Engineer: The target is the uncharacterized protein YebG from Escherichia coli O6:H1: MAVEVKYVVIREGEEKMSFTSKKEADAYDKMLDTADLLDTWLTNSPVQMEDEQREALSLWLAEQKDVLSTILKTGKLPSPQVVGAESEEEDASHAA

The starting minibinder is: SVRPIKEVTIDGKKYFAFLEEKPNKIIIRIVDENGRELIFMNRKSPGIKYESASYDFSKDGKPLIRVKLTNRSLLFVFDDGNVSPAFQ

Modelled complex:
Amino acid sequence: MAVEVKYVVIREGEEKMSFTSKKEADAYDKMLDTADLLDTWLTNSPVQMEDEQREALSLWLAEQKDVLSTILKTGKLPSPQVVGAESEEEDASHAA
Amino acid sequence: SVRPIKEVTIDGKKYFAFLEEKPNKIIIRIVDENGRELIFMNRKSPGIKYESASYDFSKDGKPLIRVKLTNRSLLFVFDDGNVSPAFQ
Repeated sequence: MAVEVKYVVIREGEEKMSFTSKKEADAYDKMLDTADLLDTWLTNSPVQMEDEQREALSLWLAEQKDVLSTILKTGKLPSPQVVGAESEEEDASHAA
Repeated sequence: SVRPIKEVTIDGKKYFAFLEEKPNKIIIRIVDENGRELIFMNRKSPGIKYESASYDFSKDGKPLIRVKLTNRSLLFVFDDGNVSPAFQ
């Protein structure tokens, strides 16, 4: 029996993404909320952007928030979390 | 208006990726061989164009379809019959 369930993330009446998992849909929905906040915040940027460009940048930043956070926290470009070269034992799994 | 960009076979099942490009948005669908839609993505993409689609594997060995755009890639990772997006 092929009953399928989809969870759809909608913005402004338009379907943006669909998932088979509610957790994934909720996470994407929250990511879009972050993108909306960034979009609003970036209107304060001294860099002039068309609305569509600003929205695309905001979405990309929200998608890449872990990378962005790493750059801000460490001052370095991210390396793969599995680089694992050093004797830090722990919790390499939390370096993301 | 929808065109196929990639077909892959994973664990004996076929999956198809389709693209619809509009001036300021890209729509990507991934469907299985029975026509069931596993992923629908509707994304604003001003100034960004589709370049290629390829079959690849994640670091933990899961198969994926990579859709390369002008300055980024969208990844669609297959795991146990499900498809999830990942963003680079």

Analyst: Every structure and binding outcome here comes from computed predictions, not measurements.

Engineer: Binder K59, in a loop, has no steady partner, and strand residue N82 grazes target T20. Would K59V/N82S hurt the predicted grip?

Analyst: No, binding is expected to hold steady, so the starting design remains the reference. V59 rests against target Q81 and E86, while S82 makes no lasting contact. The added packing apparently counts for little.

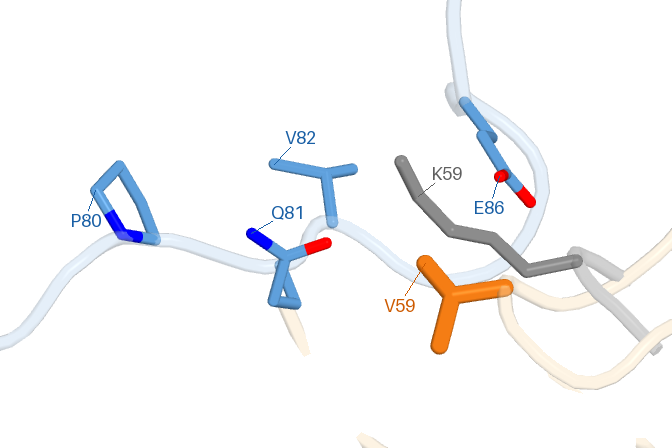
Binder change K59V, with the old side chain gray, the new one orange, and target P80, Q81, V82 and E86 blue. Dashes in these pictures mark polar contacts in a single prediction; a bond that most other predictions lack is treated as absent in the text.

Engineer: What's the binding verdict on I26L/F40Q? Binder I26 has no target partner, while F40 lies against target E15 and pairs its backbone with S18, strand to strand.

Analyst: Favorable: slightly stronger predicted binding, making this the reference. Q40 keeps the pairing and hydrogen-bonds to target E15, though binder K25 and R36 lose their salt bridges. An amide may suit that acidic neighbor better than a phenyl ring, but L26, still without contact, could also contribute.

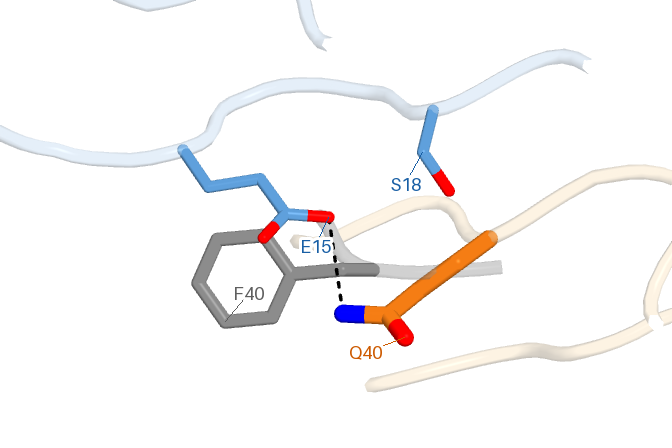
Binder change F40Q with target E15 and S18.

Engineer: Binder Q40 bonds to target E15. On another strand, S84 touches target E24, and P85 meets M17 and F19. Can you tell me whether Q40Y/S84H/P85F damages the interface?

Analyst: No, predicted binding holds, and the reference stays. The pose shifts: Y40 lies against target E15, H84 hydrogen-bonds to E24, and F85 also reaches Y28. Losses elsewhere, including binder F87's backbone bond to target Q64, may offset the gains.

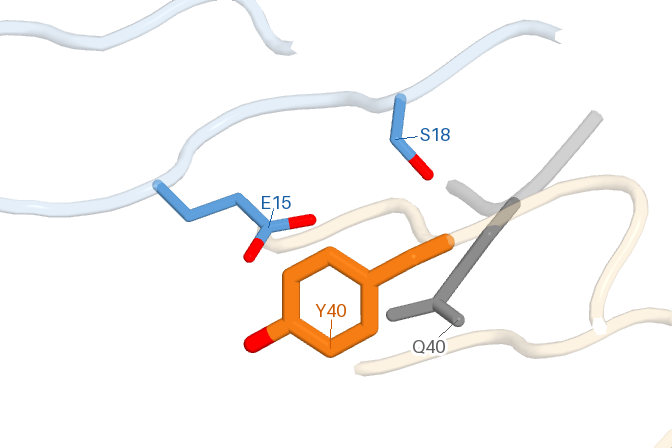
Binder change Q40Y with target E15 and S18.

Engineer: Binder R36, in a loop, leans on target T20, and N82 brushes target S21. Does R36K/N82S push predicted affinity up or down?

Analyst: Neither direction, it seems, so neither change is kept. K36 preserves the positive charge and the contact with target T20, while S82 gives up only a marginal touch, which may be why little changes.

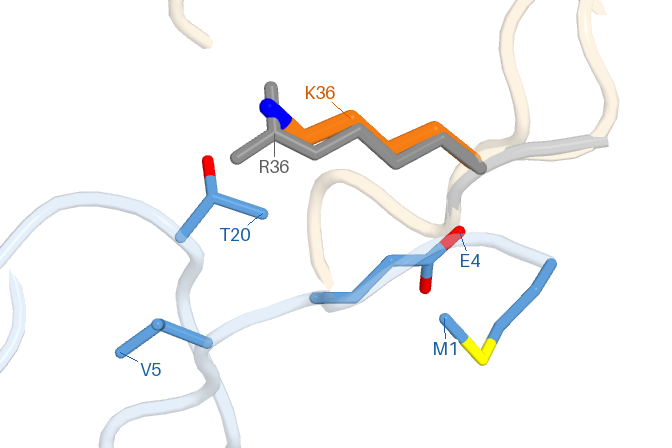
Binder change R36K with target M1, E4, V5 and T20.

Engineer: In the reference, binder K59 touches target Q81, R72 forms a salt bridge with target E63, and S84 meets target E24. Does K59D/R72K/S84R compromise recognition?

Analyst: No, predicted recognition is about the same, and the reference stands. This variant's placement on the target is uncertain, so contacts cannot explain the result.

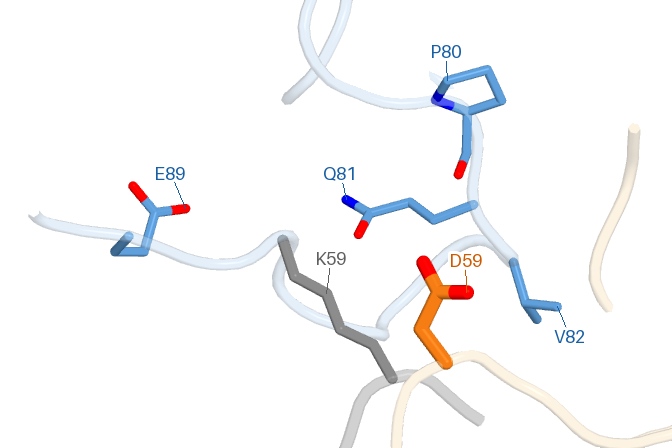
Binder change K59D with target P80, Q81, V82 and E89.

Engineer: Weaker or stronger: the binder with R36H/K59V/L64N? R36 and K59 touch target T20 and Q81 respectively, while strand residue L64 has no steady partner.

Analyst: Probably weaker in the prediction, so the reference is unchanged. No reliable pose emerges. K59V was tolerated earlier, which casts suspicion on the other changes. Polar asparagine might unsettle the strand at 64, but that is conjecture.

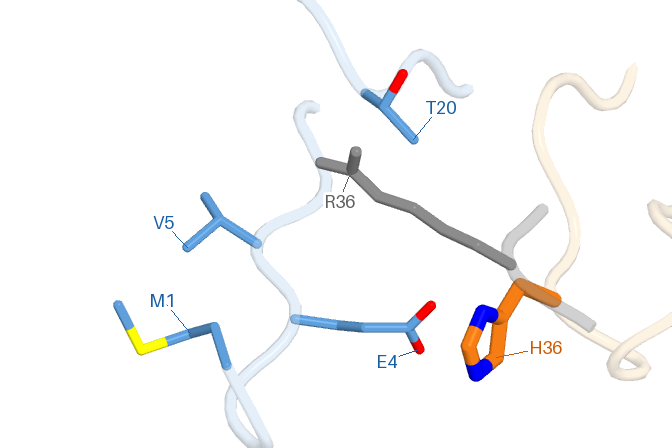
Binder change R36H with target M1, E4, V5 and T20.

Engineer: Would V2I/K59E hurt the binder's grip? V2, on its first strand, makes no regular contact, and K59 sits against target Q81.

Analyst: No, modelled binding holds steady, and the reference stays. I2 remains uninvolved, and E59 only skims target P80 and Q81. Tolerating this reversal suggests that a positive charge at 59 is dispensable.

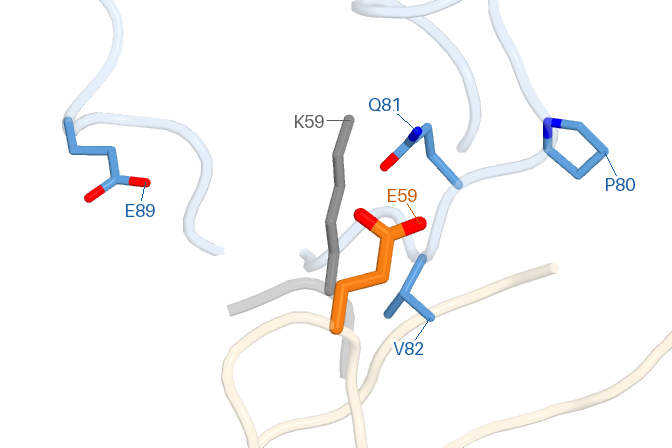
Binder change K59E with target P80, Q81, V82 and E89.

Engineer: Binder P4, on the first strand, has no partner, Q40 bonds to target E15 and S18, and K59 touches target Q81. What's the verdict on P4K/Q40M/K59D?

Analyst: Favorable: far stronger predicted binding. This becomes the reference, with I26L carried along. In a shifted pose, M40 packs against target E15 and M17 and retains the backbone pairing with S18. Binder K25 gains a salt bridge and N42 a hydrogen bond, both with target E14.

Flexible, nonpolar methionine plausibly fits the surface formed by target M17 and the carbon stem of E15. K4 and D59 have no steady contacts, but their share of the gain cannot be separated out.

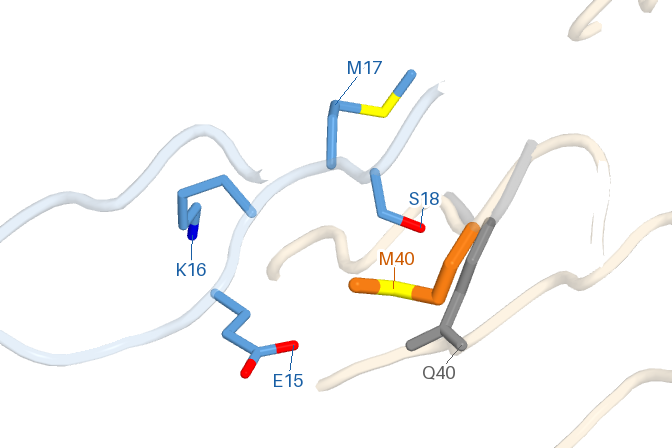
Binder change Q40M with target E15, K16, M17 and S18.

Engineer: Can you tell me whether M40Q/L74F/P85F damages the interface? Binder M40 covers target E15 and M17, strand residue L74 has no partner, and P85 meets target M17 and F19.

Analyst: Yes, predicted binding suffers greatly, so the reference stands. Q40 hydrogen-bonds to target E15 but leaves M17, and F85 trades target F19 for Y28. Binder I39 also loses target M17. Thinner coverage of this nonpolar patch is a likely cause, though F74 could act through the fold.

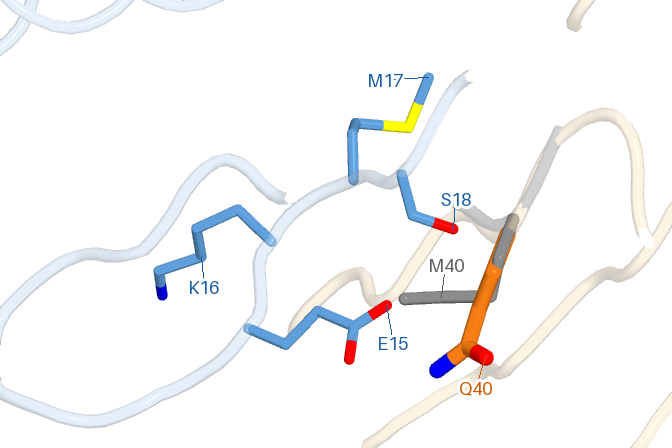
Binder change M40Q with target E15, K16, M17 and S18.

Engineer: Binder K4 has no target contact, K25 pairs with target E14, and M40 rests on target E15 and M17. Does K4L/K25R/M40W compromise recognition?

Analyst: Yes, predicted recognition is severely compromised, and the variant is dropped. There is no dependable pose to inspect. Tryptophan may be too bulky where methionine fits, but the other changes prevent assigning blame.

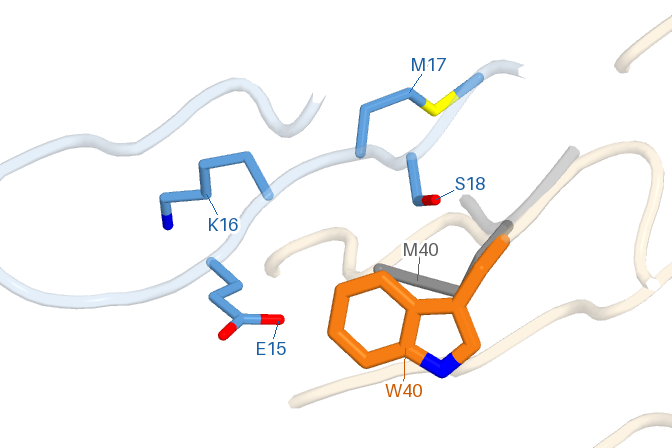
Binder change M40W with target E15, K16, M17 and S18.

Engineer: Weaker or stronger: the binder with R72N/P85F/F87N? R72 makes a salt bridge to E63 on a target helix, F87 lies against that same glutamate, and P85 touches target M17 and F19.

Analyst: Far weaker, by prediction, so the reference remains. The pose is too uncertain to read. Short, neutral asparagines would supply neither the charge nor the broad ring that meet target E63. P85F appeared in both a neutral variant and a much poorer one, so its role is unclear.

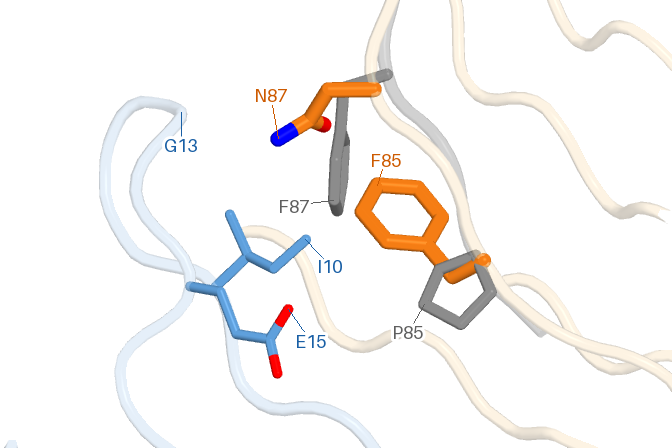
Binder changes P85F/F87N, with the old binder overlaid on the new pose and target I10, G13 and E15 drawn.

Engineer: Binder loop residue K49 has no partner, A86 grazes target V82 and V83, and F87 contacts target E63 and the backbone of V83. Would K49V/A86L/F87R hurt the grip?

Analyst: Yes, it is predicted to weaken binding greatly, and the changes are discarded. V49 and L86 make no lasting contact. R87 lies along target E63, Q64 and D91 and forms salt bridges with D66 and D91. Those contacts don't explain the drop, though charge pairs may be a poor substitute for aromatic packing here.

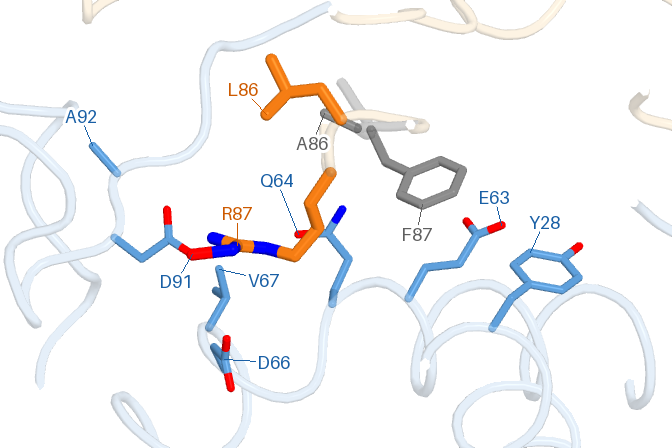
Binder changes A86L/F87R with target Y28, E63, Q64, D66, V67, D91 and A92.

Engineer: I'd welcome your opinion on whether K25H/R36K pushes affinity up or down. Binder K25 pairs with target E14, and R36 touches target E4 and T20.

Analyst: Neither direction, the prediction suggests, so the reference holds. H25 loses the salt bridge, and K36 retains only target E4. The bridge to target E14 therefore seems nonessential.

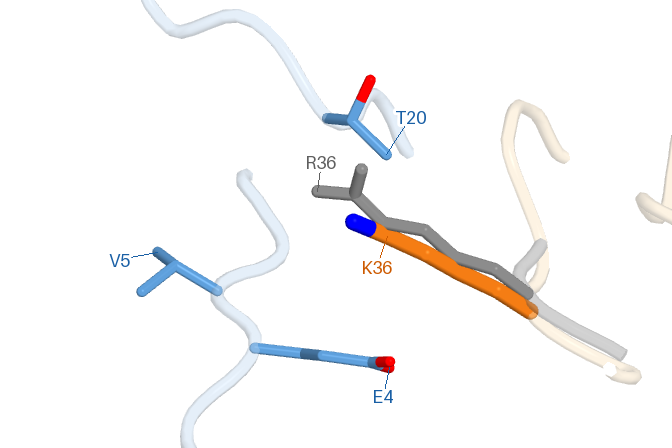
Binder change R36K with target E4, V5 and T20.

Engineer: Binder K25 has that bridge to target E14, strand residue K68 has no partner, and N82 lightly brushes target T20 and S21. Does K25R/K68R/N82H compromise recognition?

Analyst: No, predicted recognition improves, and this becomes the reference. H82 hydrogen-bonds to target T20 and packs against T20 and S21. R25 keeps the bridge despite sitting near positively charged target K16, and R68 stays uninvolved. Binder F87 also regains its backbone bond to target Q64. Histidine's polar ring plausibly suits this hydroxyl-bearing loop, reaching where asparagine and serine fall short, though no variant isolates it.

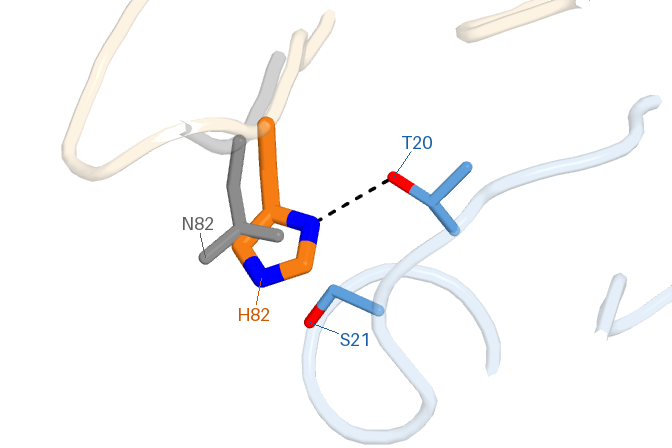
Binder change N82H with target T20 and S21.

Engineer: Which design is best overall?

Analyst: That reference, which carries P4K/K25R/I26L/F40M/K59D/K68R/N82H and is predicted to bind far better than the start: SVRKIKEVTIDGKKYFAFLEEKPNRLIIRIVDENGRELIMMNRKSPGIKYESASYDFSDDGKPLIRVRLTNRSLLFVFDDGHVSPAFQ

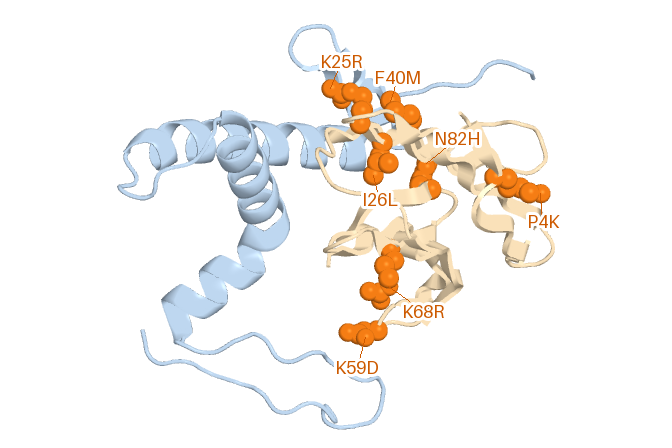
The whole final complex, with the target pale blue, the binder pale orange, and side chains that differ from the start as orange spheres.

Engineer: What does this target want from a binder?

Analyst: The predictions favor a binder strand whose positions 40 and 42 pair with the backbone of target S18 and K16. Around it, nonpolar binder residues I39, M40, M41 and P85 cover the target's M17 and F19 patch, with flexible methionine the apparent preference at 40. They also favor histidine at binder position 82, beside target T20 and S21, and retaining aromatic F87 and positive R72 against target E63. Binder E37, R43 and K44 complement target K6, E63 and E55, although no variant tests them.

Binder positions 25, 36 and 59 look more forgiving. The predictions discourage replacing M40 with glutamine or tryptophan, or F87 with a polar or charged residue, with the caution that each of those changes came alongside others.